# Replacements in an antibody Fv against a Methylobacterium helix-turn-helix regulator

The target is a helix-turn-helix transcriptional regulator from Methylobacterium.

Target sequence: MDIELAARQLEALGNPTRLKVYRALAGAGREGLPVGELQRRVGIPASTLSHHLRRLIETGLAVQERQATTLLSRAVQPAMRSLVAFLAEGCGVD

Starting Fv, numbered sequentially along each chain: VH: QVQLQQSGADLVRPGASVKLSCTASGFTITDYPMHWVKQRPEQGLEWIGRIDPKNGNTKYAPKFQDKATLTADTSSNTAYLQLSSLTSEDTAVYYCGRGFKLDSWGQGTTLTVSS VL: DIVMTQSQKLMSTSVGDRVSITCKASQIIIAMVAWYQQKPGQSPKPLIYLIDERQTGVPDRFTGSGSGTDFTLTINNVQSDDLADYFCLQNEDSPATFGAGTKLELK

Predicted starting complex, target first:
Amino acid sequence: MDIELAARQLEALGNPTRLKVYRALAGAGREGLPVGELQRRVGIPASTLSHHLRRLIETGLAVQERQATTLLSRAVQPAMRSLVAFLAEGCGVD
Amino acid sequence: QVQLQQSGADLVRPGASVKLSCTASGFTITDYPMHWVKQRPEQGLEWIGRIDPKNGNTKYAPKFQDKATLTADTSSNTAYLQLSSLTSEDTAVYYCGRGFKLDSWGQGTTLTVSS
Amino acid sequence: DIVMTQSQKLMSTSVGDRVSITCKASQIIIAMVAWYQQKPGQSPKPLIYLIDERQTGVPDRFTGSGSGTDFTLTINNVQSDDLADYFCLQNEDSPATFGAGTKLELK
Repeated sequence: MDIELAARQLEALGNPTRLKVYRALAGAGREGLPVGELQRRVGIPASTLSHHLRRLIETGLAVQERQATTLLSRAVQPAMRSLVAFLAEGCGVD
Repeated sequence: QVQLQQSGADLVRPGASVKLSCTASGFTITDYPMHWVKQRPEQGLEWIGRIDPKNGNTKYAPKFQDKATLTADTSSNTAYLQLSSLTSEDTAVYYCGRGFKLDSWGQGTTLTVSS
Repeated sequence: DIVMTQSQKLMSTSVGDRVSITCKASQIIIAMVAWYQQKPGQSPKPLIYLIDERQTGVPDRFTGSGSGTDFTLTINNVQSDDLADYFCLQNEDSPATFGAGTKLELK
């Protein structure tokens, strides 16, 4: 994993609200969550949620896709595995 | 609308240097590492390197380490690829791309090194 | 360097077929595999990133799959607009490396 990407992913996760967003998405699995359900779970305004999701999406930790009239968000598990593997091997955390 | 606009085609002599530009619109380049890719018809796509404009840190493929220099100007939202000591092997199309996804590509710049 | 091998340089198909384009890595790749489509005179068009995530605007008949060293781009219900070159990319380990490409043509 490129260290610059890893640093940007850690910066994206280094916010309590974004960490709550990520964990809610990860807990929902491949089905993901509609934006309204995610908003309710995290307890933040829609515009605030949109900004946090964008930060996660830019680094590849989350994706958002429209299915008909529904906007679904989900965590990208392989991206998190790559980050965890990088940290464990390169940073002496094993 | 995310777009990467590259500088126009260039014809240069062997031994010269050239600086190619890639100007972003619809996003701020400090939000993404910027990548450069070389394409020749029979050799395919080759990754040159990337720069993170947020901090100026670069990484190069080994074969381009002494050929290419990546810079960025955040005030003009522009990334640059400088190629030195040009030879006929540098004749190619050069692309810039956004982020690790390479989810946006410039239109390409054709460089011709004429002996 | 990780070598990405696309063993088939040319594949012939018919409209409506399902085709699978393979890419084999010389080392294990955890996540950072992408696929691109390129037509003559055009820049590469992103299709897939992170093994199986479709880029925005890519039809769902394009799917990515694989793990370890073996990765596949599958095109279901091939259309004439899909006749192009296809490249895999790994960006897991530096330097990033591309496969040599697979040309898809109509038969």

All structures and binding outcomes here are computed predictions, not measurements.

## Mutant 1: VH F100Q

Predicted binding after VH F100Q is much weaker. In the parent sequence, this CDR-H3 ring rests against target L5, T59 and G60. The mutant cannot be placed reliably, but polar glutamine is probably a poor substitute for a broad hydrophobic face.

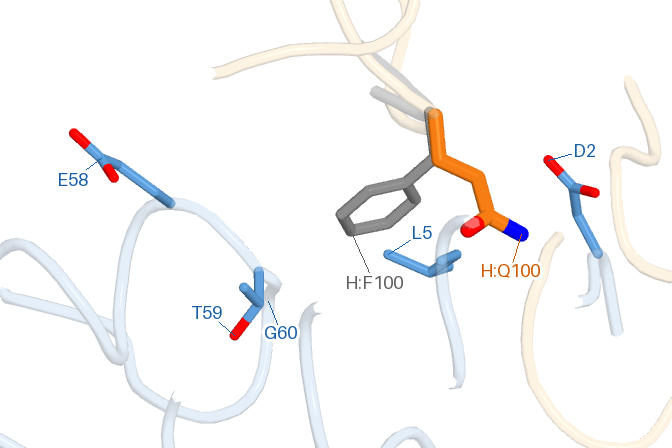
VH F100Q overlaid on the parent pose near target L5, T59 and G60, with the old side chain gray, the new one orange and target residues blue. Dashes in these pictures mark polar contacts in a single prediction; the text follows the consensus of the predictions, so the two can differ.

## Mutant 2: VH D52N

Under VH D52N, modelled affinity falls sharply. The CDR-H2 aspartate forms a salt bridge with target R8 while lying against the like-charged target E4. No dependable pose emerges for neutral asparagine, though the result suggests that the attraction outweighs the repulsion.

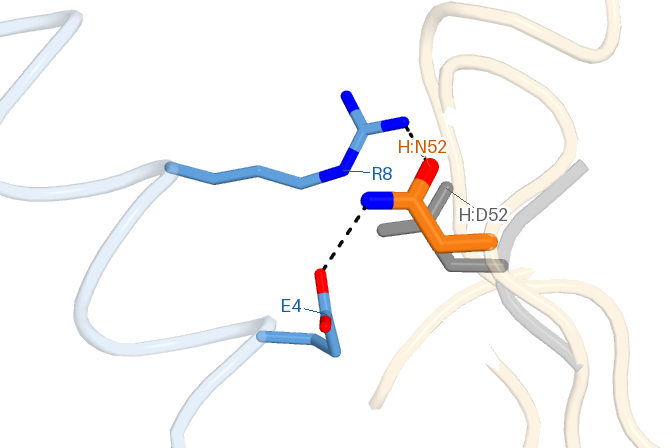
VH D52N beside target E4 and R8.

## Mutant 3: VH N57Y

Against the parent sequence, VH N57Y is predicted to be far worse. The CDR-H2 asparagine hydrogen-bonds to target E4. Tyrosine may be too large to keep that bond, although the mutant's placement is too uncertain to tell.

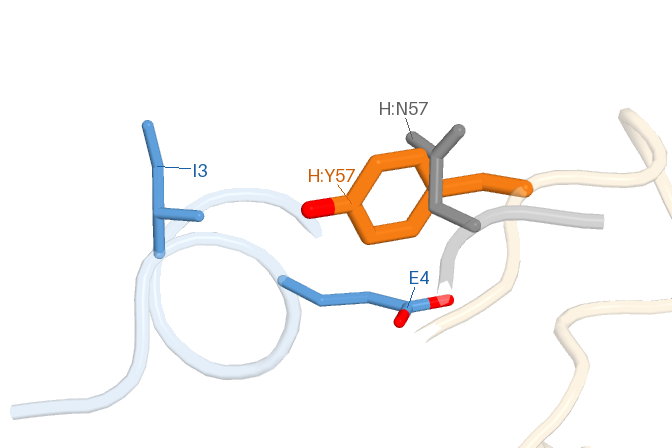
VH N57Y beside target I3 and E4.

## Mutant 4: VH D31G + VL M32Q

The computed effect of VH D31G + VL M32Q is strongly unfavorable for binding. VH D31 sits near the like-charged target E58 and bonds to target R8 through its backbone, while VL M32 touches target L5. Glycine could loosen CDR-H1, and glutamine could weaken a hydrophobic contact. The pose is unresolved, and neither replacement can be blamed alone.

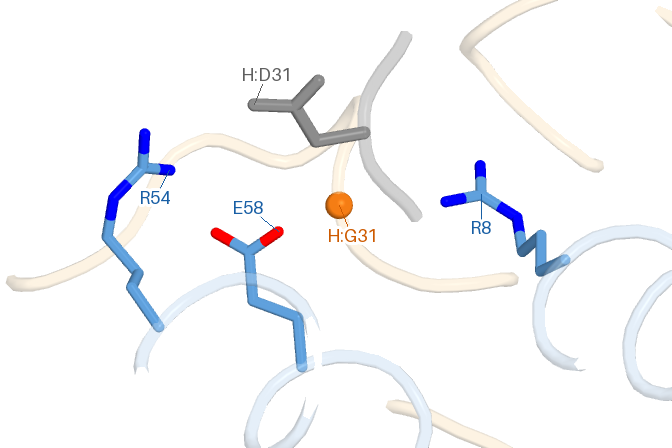
VH D31G with target R8, R54 and E58.

## Mutant 5: VL E92Y

Binding after VL E92Y is expected to be weaker. This CDR-L3 glutamate makes a backbone-to-backbone hydrogen bond with target M1 and also bonds to target S82. Tyrosine may disturb this arrangement, but there is no trustworthy structure to show how.

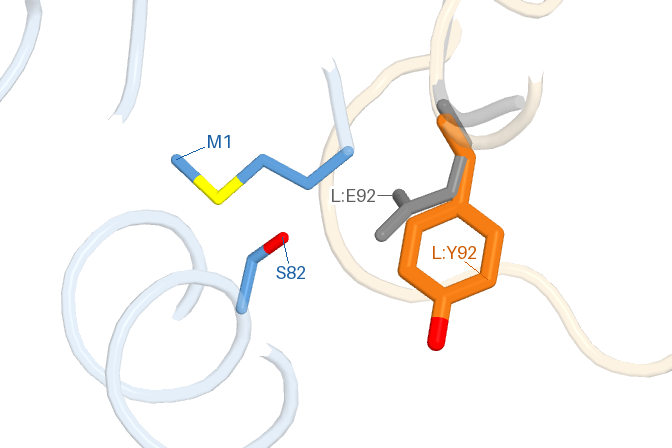
VL E92Y beside target M1 and S82.

## Mutant 6: VH D52K

Under VH D52K, predicted affinity drops steeply. The mutant has no well-defined pose. Lysine puts a positive charge where aspartate pairs with target R8, so repulsion plausibly replaces the salt bridge.

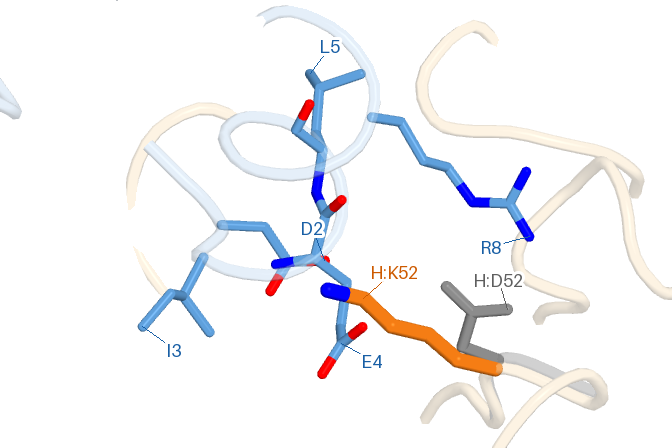
VH D52K overlaid on the parent pose near target D2, E4 and R8.

## Mutant 7: VH K54R + VH N57S

Compared with the parent sequence, VH K54R + VH N57S is predicted to bind far better. VH R54 keeps the salt bridge to target E11 and now lies against target R8, despite their shared charge. VH S57 retains the hydrogen bond to target E4 and also fits snugly against it.

Flat guanidinium groups can stack, especially with acids nearby, and serine's small size may allow a closer approach. Either could explain the gain. Both CDR-H2 replacements enter the parent sequence.

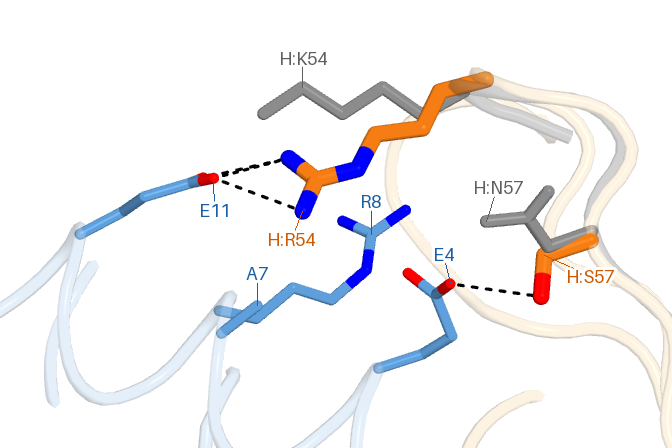
VH K54R + VH N57S with target E4, A7, R8 and E11.

## Mutant 8: VL L50V

VL L50V is highly unfavorable for modelled binding. The CDR-L2 leucine reaches target G60, V76 and A79, whereas valine meets target V76 and P78. VL M32 also shifts from target L5 to A79. The shorter, beta-branched side chain appears to change how VL sits, so hydrophobicity alone seems insufficient.

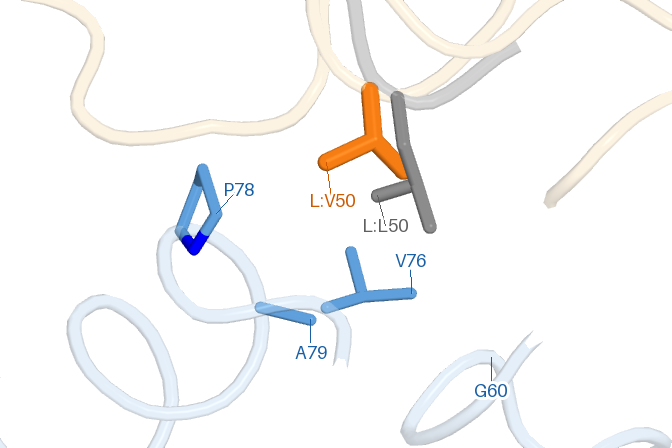
VL L50V among target G60, V76, P78 and A79.

## Mutant 9: VH Y32N

Predicted binding after VH Y32N is stronger. The CDR-H1 tyrosine leans on target E58, while asparagine only grazes target R8 and E58. A smaller polar residue may suit this charged patch, but the contacts offer no clear explanation. VH N32 is carried forward.

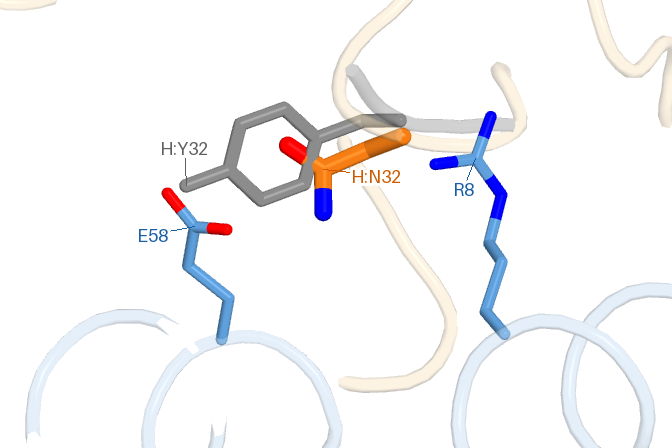
VH Y32N near target R8 and E58.

## Mutant 10: VL E92Y

Under VL E92Y, now in the updated parent sequence, computed affinity falls a long way. Tyrosine keeps the backbone bond to target M1 but loses the bond to target S82. VL M32, L50 and E53 also come away from target L5, V76 and V63, respectively. Glutamate may therefore help seat the wider VL surface.

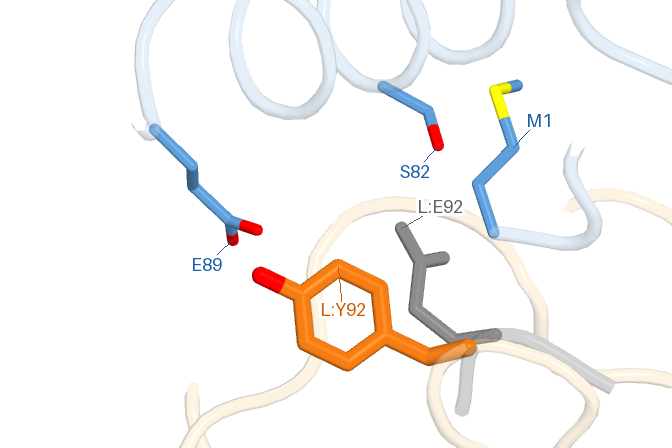
VL E92Y with target M1, S82 and E89.

## Mutant 11: VL M32W

Relative to the parent sequence, VL M32W is predicted to be better. Like methionine, the CDR-L1 tryptophan contacts target L5, and its broad, rigid ring may cover that leucine more fully. The surroundings also adjust: VH F100 trades target T59 and G60 for target D2 and E4, and VL L50 leaves target A79. VL W32 joins the parent sequence.

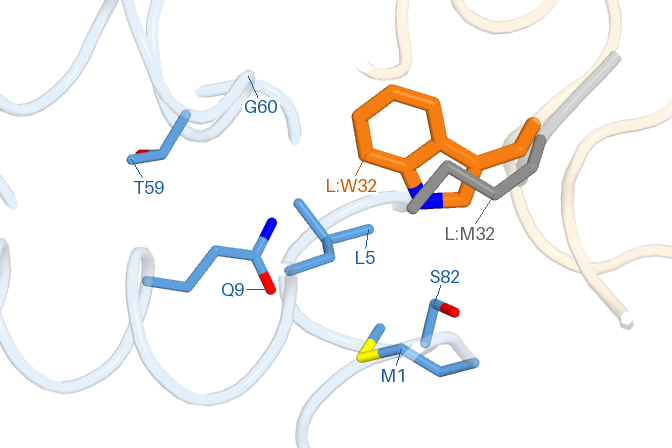
VL M32W with target M1, L5, Q9, T59, G60 and S82.

## Mutant 12: VH F100L + VL I30W

The predicted effect of VH F100L + VL I30W on binding is very unfavorable. VH L100 holds target L5 but no longer reaches target D2 or E4. VL W30 touches target S82 and A85, where isoleucine touches target R81 and S82. Lost reach in VH, added bulk in VL, or both could be responsible.

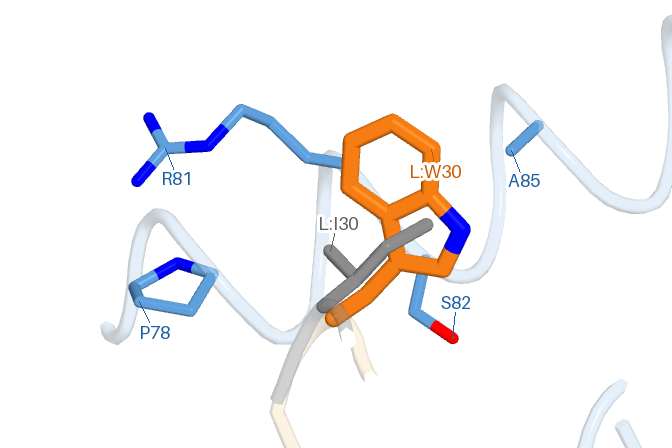
VL I30W beside target P78, R81, S82 and A85.

## Mutant 13: VH D52H

Modelled binding after VH D52H is much weaker. Histidine stays against target E4 but loses the salt bridge to target R8, which also parts from VH T30 and P33. Since asparagine and lysine fare badly too, the carboxylate probably holds this arginine in position for CDR-H1.

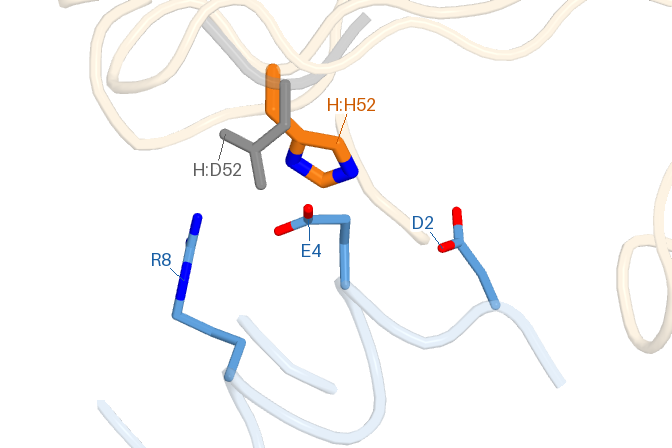
VH D52H near target D2, E4 and R8.

## Mutant 14: VH N32Y

Under the reversion VH N32Y, predicted affinity hardly moves. Tyrosine regains its contact with target E58, while VH F100 loses target E4. The earlier advantage of asparagine is not evident with VL W32 present, so it may depend on context. The parent sequence keeps VH N32.

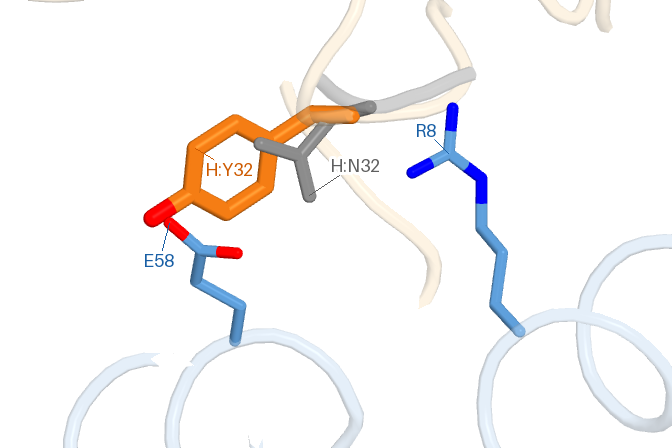
VH N32Y near target R8 and E58.

## Mutant 15: VL Y49I + VL L50Y

Against the parent sequence, VL Y49I + VL L50Y is computed to be far worse. The framework residue VL Y49 rests on target V63, but isoleucine finds no lasting contact. VL Y50 keeps target G60 and V76 and adds V63, which VL E53 loses. Removing the first ring may leave a gap, or adding the second may crowd the site; the pair does not separate these effects.

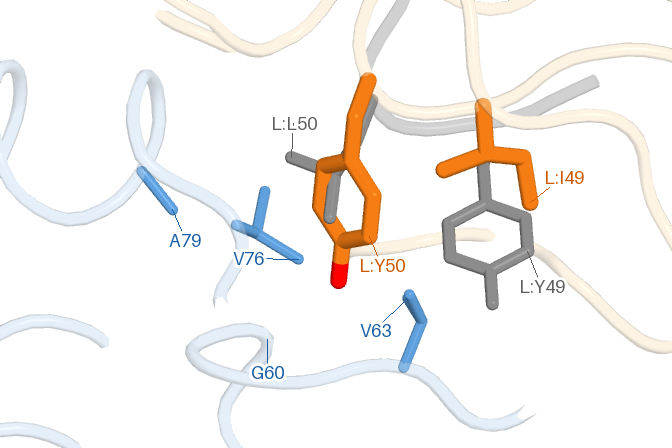
VL Y49I + VL L50Y with target G60, V63, V76 and A79.

## Mutant 16: VH R50N

VH R50N is strongly unfavorable for predicted binding. The CDR-H2 arginine forms a salt bridge with target D2 and lies along target E4, whereas asparagine scarcely reaches D2. VH K59 takes over the salt bridge, but VH D52 loses its packing against target E4, VH N55 its hydrogen bond to E4, and VH P33 its contact with target R8. Arginine's reach and position seem to matter along with its charge.

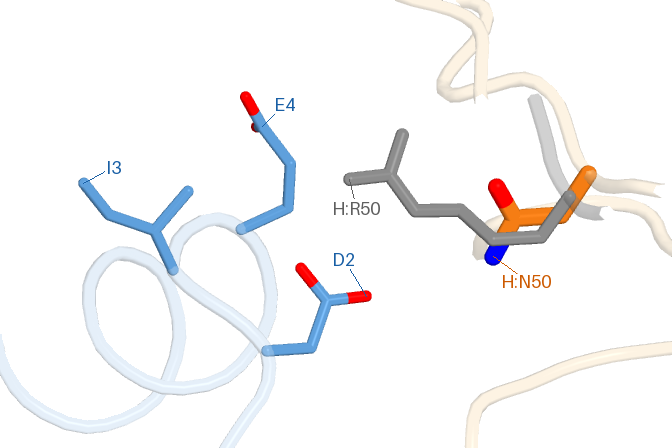
VH R50N beside target D2, I3 and E4.

## Mutant 17: VL Y49F

Expected binding after VL Y49F is about the same. Both rings sit against target V63, suggesting that the hydroxyl contributes little. The parent sequence keeps VL Y49.

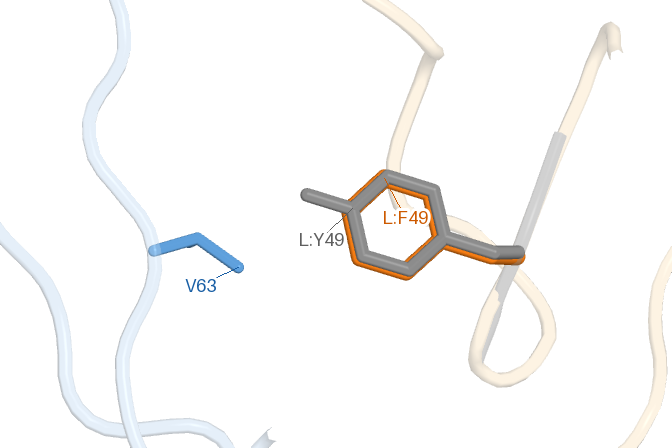
VL Y49F beside target V63.

## VH Y32N + VH K54R + VH N57S + VL M32W

The best design carries these four replacements. It is predicted to bind far better than the starting Fv, and its interface is modelled with confidence.

Final sequence: VH: QVQLQQSGADLVRPGASVKLSCTASGFTITDNPMHWVKQRPEQGLEWIGRIDPRNGSTKYAPKFQDKATLTADTSSNTAYLQLSSLTSEDTAVYYCGRGFKLDSWGQGTTLTVSS VL: DIVMTQSQKLMSTSVGDRVSITCKASQIIIAWVAWYQQKPGQSPKPLIYLIDERQTGVPDRFTGSGSGTDFTLTINNVQSDDLADYFCLQNEDSPATFGAGTKLELK

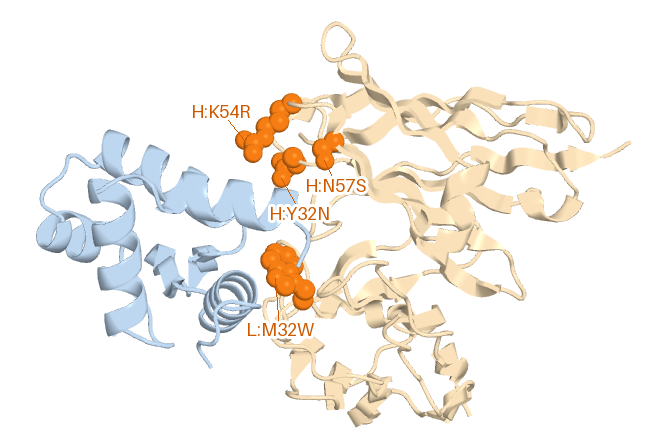
The final complex, with the target pale blue, the Fv pale orange and the side chains that differ from the start as orange spheres.

## What this target wants from a binder

The predictions favor matched charges along the target's N-terminus and first helix: VH R50 for target D2, VH D52 for target R8, and a base at VH 54 for target E11. The largest gain comes from arginine at VH 54 together with a small hydrogen-bonding serine at VH 57, facing target E4.

They also favor large aromatics around target L5, supplied by VH F100 and VL W32. Elsewhere, the preferred design has leucine at VL 50 against target G60 and V76, tyrosine or phenylalanine at VL 49 against target V63, and glutamate at VL 92 by target M1 and S82. In this background, VH 32 accepts asparagine or tyrosine.

The predictions argue against removing the charge at VH 50 or VH 52, placing glutamine at VH 100, shortening VL 50 to valine, or putting a bulky tyrosine at VH 57 or VL 92.